# Fitting a minibinder to a thioesterase-like domain

An exposed phenylalanine lies at the center of this binding site, on a strand surrounded by valines, lysines and arginines, with a helix alongside. The target is a fluoroacetyl-CoA-specific thioesterase-like domain-containing protein from Desulfarculaceae, and the binder is a 90-residue minibinder.

Target sequence: MSQLTPGLKGQLGKLVETADLASAYGNPGVDVLSSMTLMTLLEGSCLRAIEGGLEPGQMTVGARMEMDHLAPTPASFTVTATAELLEVKGPKLVFAVSAHDGVEQVARGRHVRFVVEHERFFQGVTQKAAKRSEV

Starting binder: SNWRIYEVERIGMFFEVDAEDDDGNEASVYLIKYADGTYVVEGADVDNNPELYDTLAASFRNGKLMEDAPEDVKELYEDAIEEIEAFLAQ

Computed backbone of the complex, before any changes:
Amino acid sequence: MSQLTPGLKGQLGKLVETADLASAYGNPGVDVLSSMTLMTLLEGSCLRAIEGGLEPGQMTVGARMEMDHLAPTPASFTVTATAELLEVKGPKLVFAVSAHDGVEQVARGRHVRFVVEHERFFQGVTQKAAKRSEV
Amino acid sequence: SNWRIYEVERIGMFFEVDAEDDDGNEASVYLIKYADGTYVVEGADVDNNPELYDTLAASFRNGKLMEDAPEDVKELYEDAIEEIEAFLAQ
């Protein structure tokens, strides 16, 4: 039985490096923290919040990320993402997510993940590969 | 229990199907439709009714409806698939 309850929290920080900038994601000259990197940190903080709370053979997969990117952050700042598990409904996990760059809040949003059985989930992935061979 | 579906919501690859019965119990069933057209039930929830939750949860093994599942759960499952198909046809 999983030990996932509302109120679990997780946090993940990163020093912003050149590879984390929007300019590294195909937006030349835009040398501020990429929204893509920020989303990665937000999801990572959710994974931290539920670390150790899953039963053997379980994993979670992401289903939805909604994020407001509230302010730009230059390189050399440390951005910290924070998540709180708000709701557990069957396999569905709903998180509040936010991020701060040391000066101000730079992201807020919601993330939804589902608890799935690892083997069953990848059987579905394998079935898709088989279907491609039949086309 | 005589389940009536009142909402279908798509959440990424998952469908949340919400239903209520004549006694006011509320249940949710979570499904994935795979590329080959098959459905897998990833879980369920029942508000404040552990016995009914246990019945619903026991009706599925490895994501598939059990042949010995209660008839109302079989009907809920079939109705859920119909509602999802209608949702996807829009």

All structures here, and all gains, losses and neutral effects, are computed rather than measured. Each design is compared with the reference, the best binder so far, which is initially the starting sequence. Target residues are labeled as such, like the central target F114; all others belong to the binder.

## The central strands and their neighbors

The first design is F14K + E42D. F14 rests on target V61, A63, F114 and V116, while E42 touches target V116 and forms a salt bridge with target R120. Predicted affinity decreases sharply, and no reliable binding pose emerges. Burying a charge among nonpolar side chains is probably costly, though the shorter acid may contribute.

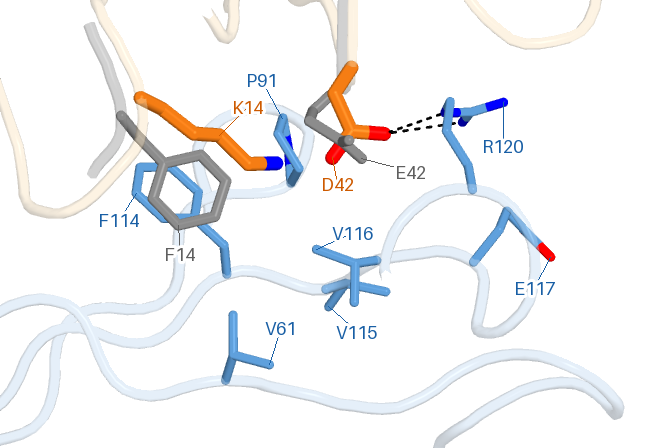
F14K + E42D is shown near target V61, F114, V116 and R120, with old side chains gray, new ones orange and target residues blue. Each close-up shows one of several predicted models, with close polar atoms joined by dashes; the text follows the consensus of the predictions, so the two can differ.

In D18E + Y34H + G43W + N62Q, D18 starts paired with target K89 and Y34 against target G124; G43 grazes target P91, and N62 target R120 and Q123. The result is a predicted loss. E18 and H34 keep their partners and W43 covers target G90, P91 and V115, but S28 and Y30 leave target K89. The added bulk may displace its neighbors.

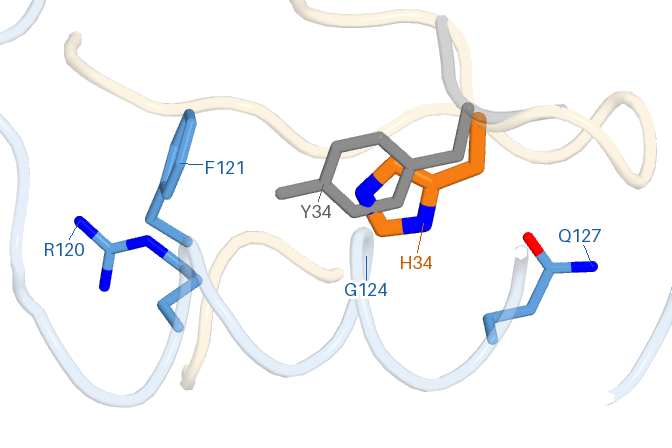
Y34H appears beside target R120, F121, G124 and Q127.

M13L + F14M + Y30E + D45E alters F14 along with M13 (on target F121), Y30 (on target K89, P91, K92 and F114) and D45 (on target K89 and G90). It is computed to be highly unfavorable. The binder cannot be placed confidently, plausibly because both rings on target F114 are gone.

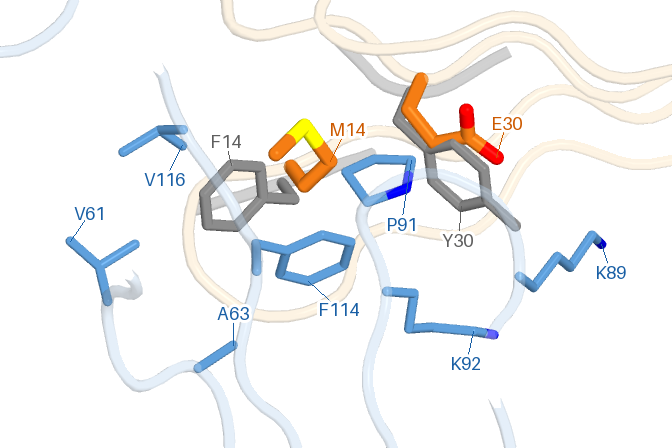
Y30E + F14M is drawn with target V61, P91, K92 and F114.

E9Q + F14L + A35M + E42I changes F14 and E42 again, plus E9, which pairs with target R64, and loop residue A35, which touches target K128. A large predicted loss follows. Q9 loses its partner, M35 meets target K131 and I42 target P91 and V116. L14 retains only target F114, suggesting that leucine cannot span the nonpolar patch.

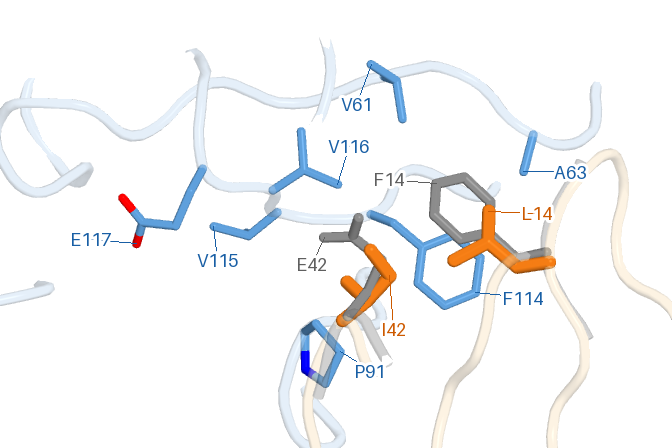
E42I + F14L is shown among target V61, P91, F114 and V116.

## The charged rim

E16S + D45Q replaces the second-strand acid that bridges target K89 and K92, together with D45 beside target G90. Predicted affinity decreases. Q45 hydrogen-bonds to the target G90 backbone, but S16 makes no lasting contact, and D18 and S28 release target K89. Weaker charge pairing is a likely cause.

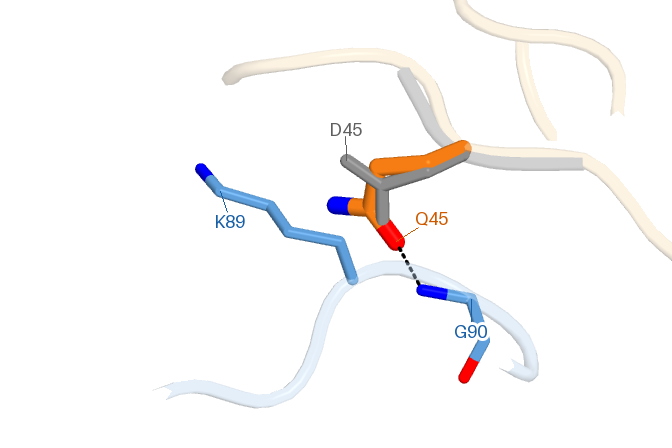
D45Q lies next to target K89 and G90.

E16D alone shortens that bridging acid by one carbon. The swap is predicted to destabilize the complex. D16 reaches only target K92, and D18 and Y30 lose target K89, so length appears to matter as well as charge.

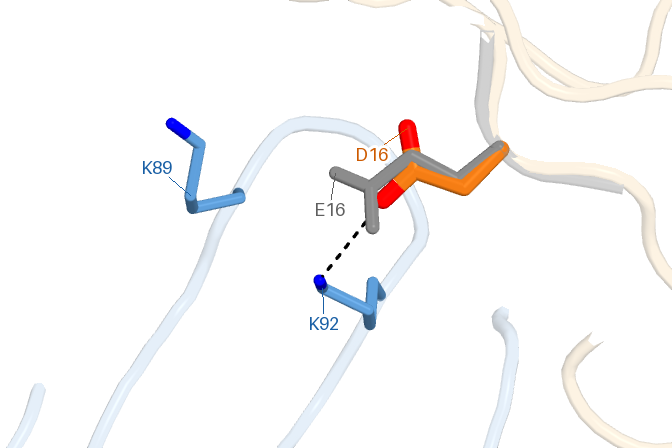
E16D is drawn with target K89 and K92.

E9Q neutralizes the first-strand partner of target R64. Predicted affinity is essentially unchanged, and the reference stays. The salt bridge disappears while D36 picks up target Q127; exposed ion pairs often contribute little because water competes for them.

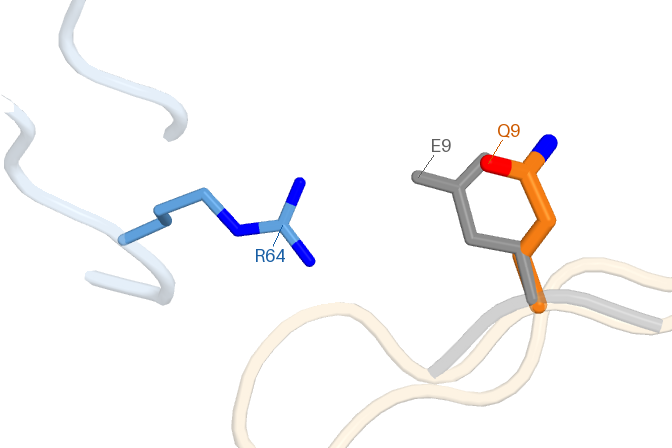
E9Q appears with target R64.

I11L + Y34F + V41Q + D45G revisits Y34 and D45 and changes I11, which lies on target R64, V112 and F114, and V41, which brushes target R120. The combination is computed to be unfavorable. F34 keeps target G124 and Q41 gains a backbone hydrogen bond to target R120. However, L11 holds only target F114, G45 makes scant contact, and E16 and D18 lose their bridges to target K89; any of these could explain the loss.

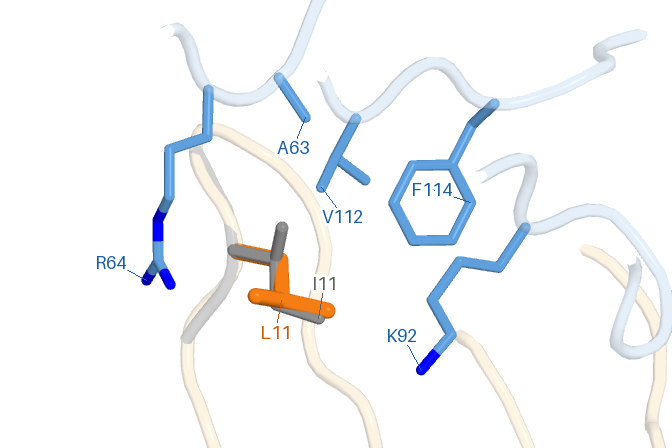
I11L is shown near target R64, V112 and F114.

D18Y puts a ring in place of another acid paired with target K89. The predicted effect is neutral, and the swap is not kept. Y18 only skims target K89 and K92, which suggests that this salt bridge is dispensable while E16 remains.

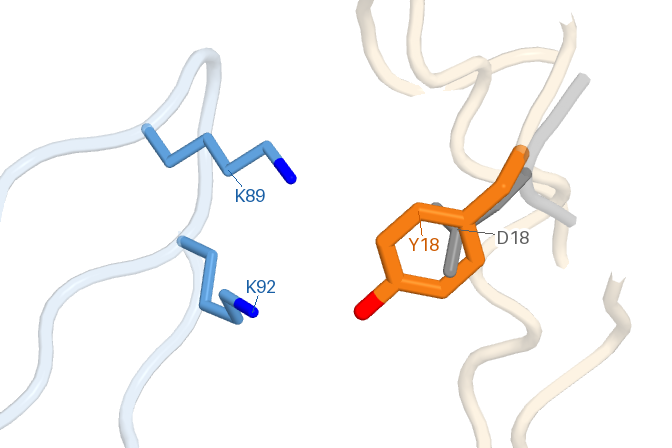
D18Y sits beside target K89 and K92.

## The target helix and the adjoining sheet

Y34W enlarges a third-strand ring that lies on G124 of the target helix. Predicted affinity increases greatly, and this design becomes the reference. W34 covers target F121, G124 and V125, and I32 now reaches target F121 too. Glycine, lacking a side chain, leaves a hollow on a helix, and the broad indole probably fills it better than tyrosine.

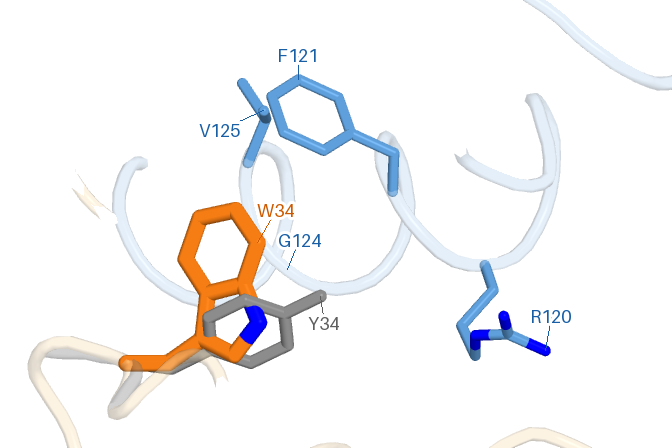
Y34W is drawn against target F121, G124 and V125.

With W34 in place, I11L + Y30A changes two residues that touch target F114. This brings a predicted loss. Both still touch it, but L11 gives up target R64 and V112, and A30 target K89 and K92. Thinner packing at either position could be responsible.

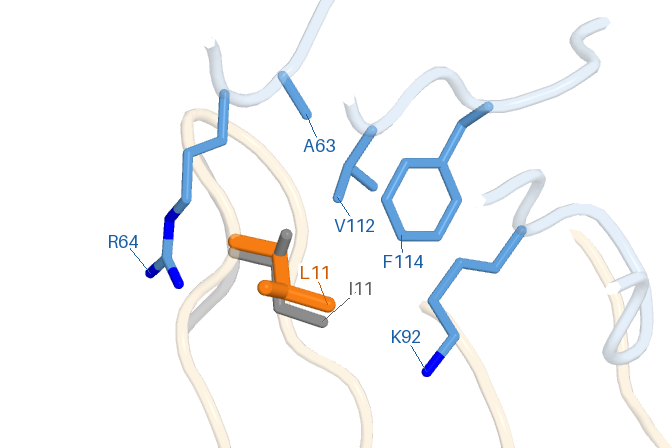
I11L appears among target R64, K92, V112 and F114.

I11P + I32V + W34M + A35Q alters I11 on the target sheet, I32 and W34 on the helix, and A35, now only glancing off target K128 and K131. It is predicted to destabilize the complex severely. Q35 gains contacts with target Q127, K128 and K131, but V32 and M34 largely leave the helix. P11 keeps only target F114, and R10 loses its backbone hydrogen bond to target R64, perhaps because proline distorts the strand.

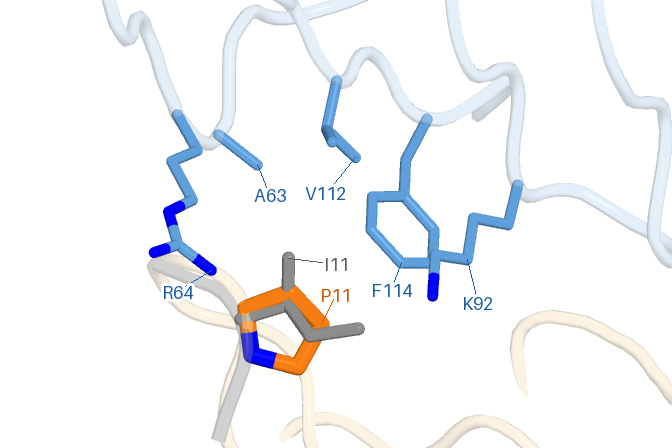
I11P is shown with target R64, V112 and F114.

I11M + E16S + D18G + Y30F removes both second-strand acids facing target K89 and varies two residues on target F114. Predicted affinity decreases. M11 and F30 preserve the old contacts, whereas S16 and G18 have none that persist, pointing tentatively to the missing acids.

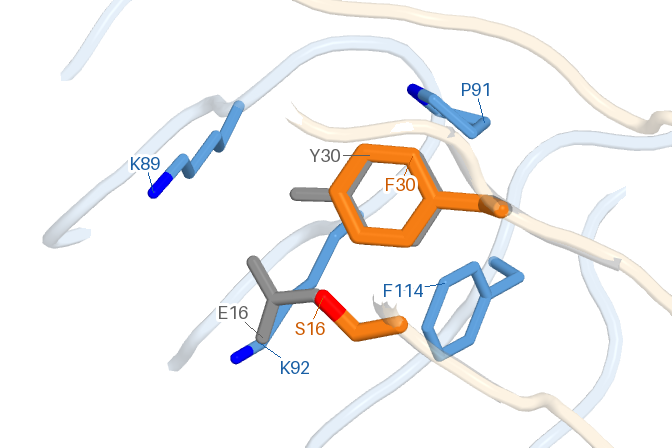
Y30F + E16S is drawn beside target K89, P91, K92 and F114.

F14Y + A35M adds a hydroxyl to the ring on the nonpolar patch and lengthens the alanine near target K128. The predicted loss is large. M35 engages target Q127, K128 and K131, but Y14 loses target A63 and V116, and I32 leaves target F121. The patch may tolerate a hydroxyl poorly, although M35 cannot be ruled out.

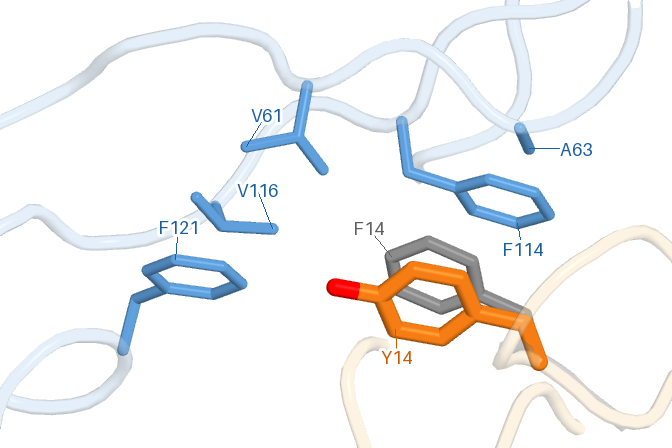
F14Y lies among target V61, A63, F114, V116 and F121.

## The outer strands and the target loop

Y30F + E42Y removes a hydroxyl beside target P91 and replaces the fourth-strand acid paired with target R120. The pair is computed to be favorable and joins W34 in the reference. F30 keeps the same partners, Y42 lies against target V116, R120 and F121, and V41 gains a backbone hydrogen bond to target R120, though F14 loses target A63. Aromatic packing may outweigh the salt bridge, but neither swap is tested alone.

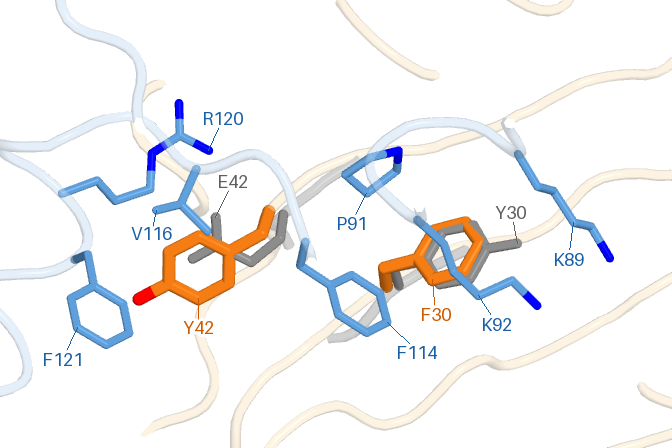
Y30F + E42Y is shown with target P91, F114, V116, R120 and F121.

R10Q changes a first-strand residue with a backbone hydrogen bond to target R64. Predicted affinity holds steady, and R10 is retained. Q10 makes the same bond, presumably because it needs no particular side chain.

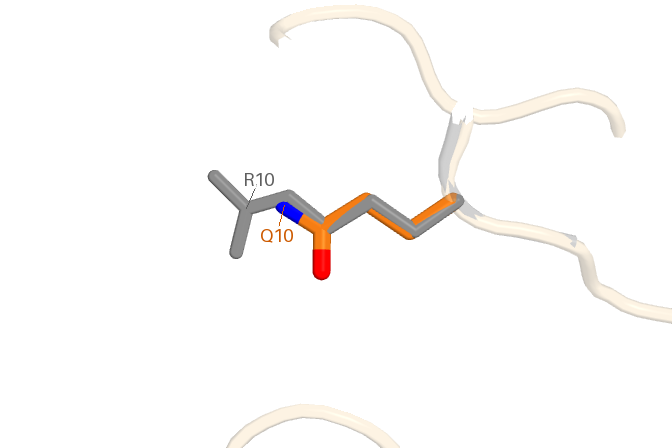
R10Q is shown with no target residue near enough to draw.

F14Q + D18A replaces the ring on target V61, F114 and V116 and an acid on target K89. Predicted affinity decreases steeply, leaving no dependable pose. Since the D18 bridge was dispensable earlier, the polar glutamine is the likelier cause.

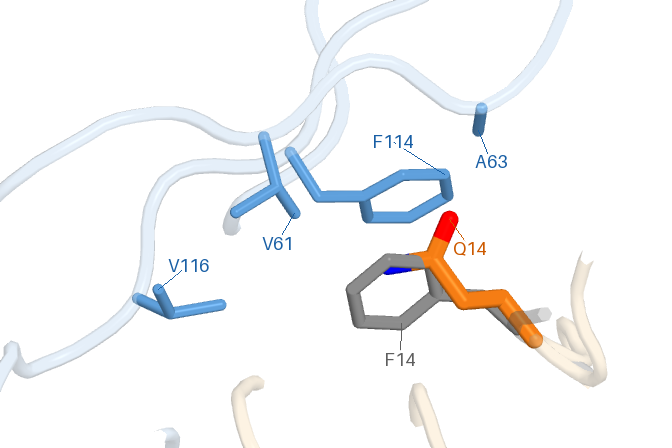
F14Q is laid onto the earlier design's pose beside target V61, A63, F114 and V116.

In A44F + D45A + M66L + A80I, A44 starts at the fringe of target loop residues G90 and P91, and D45 touches target K89 and hydrogen-bonds to target G90. M66 and A80 make no lasting target contact. A predicted gain makes this the reference. F44 remains marginal, A45 touches only target K89, and L66 and I80 stay off the interface, so the contacts do not explain the gain.

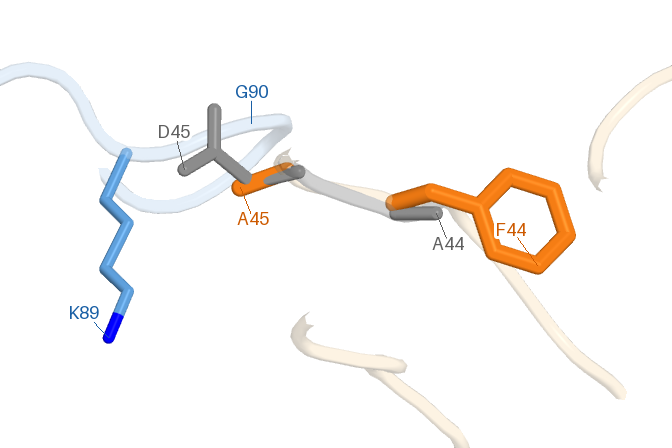
D45A + A44F appears next to target K89 and G90.

## The whole interface

The best design carries Y30F + Y34W + E42Y + A44F + D45A + M66L + A80I, with a confidently modelled interface and a large predicted gain over the start.

Final binder: SNWRIYEVERIGMFFEVDAEDDDGNEASVFLIKWADGTYVVYGFAVDNNPELYDTLAASFRNGKLLEDAPEDVKELYEDIIEEIEAFLAQ

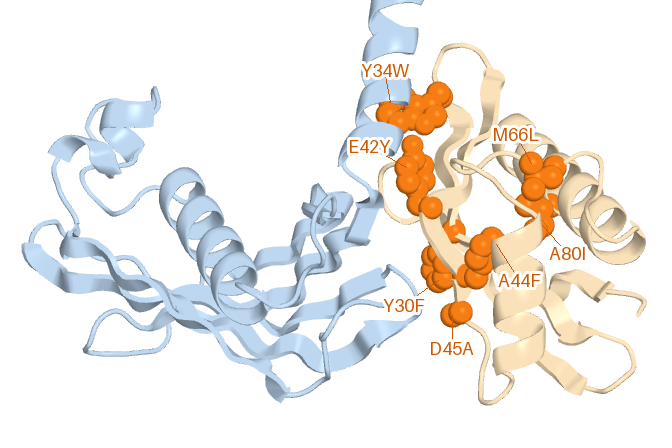
The final complex shows the target in pale blue, the binder in pale orange and the changed side chains as orange spheres.

The predictions favor a broad nonpolar face centered on target F114, formed by I11, F14 and an aromatic ring at position 30. Against the target helix they favor tryptophan at 34, the one gain traced to a single swap, with M13, I32 and Y42 also gathered around target F121. At the rim they favor glutamate at 16, long enough to reach both target K89 and K92, while positions 9, 10 and 18 each tolerate an uncharged replacement.

They argue against replacing F14, since every design that does so shows a large predicted loss, although always alongside other swaps. Shortening E16 is also disfavored, as, less certainly, are leucine or proline at 11 and loss of the ring at 30 or 34.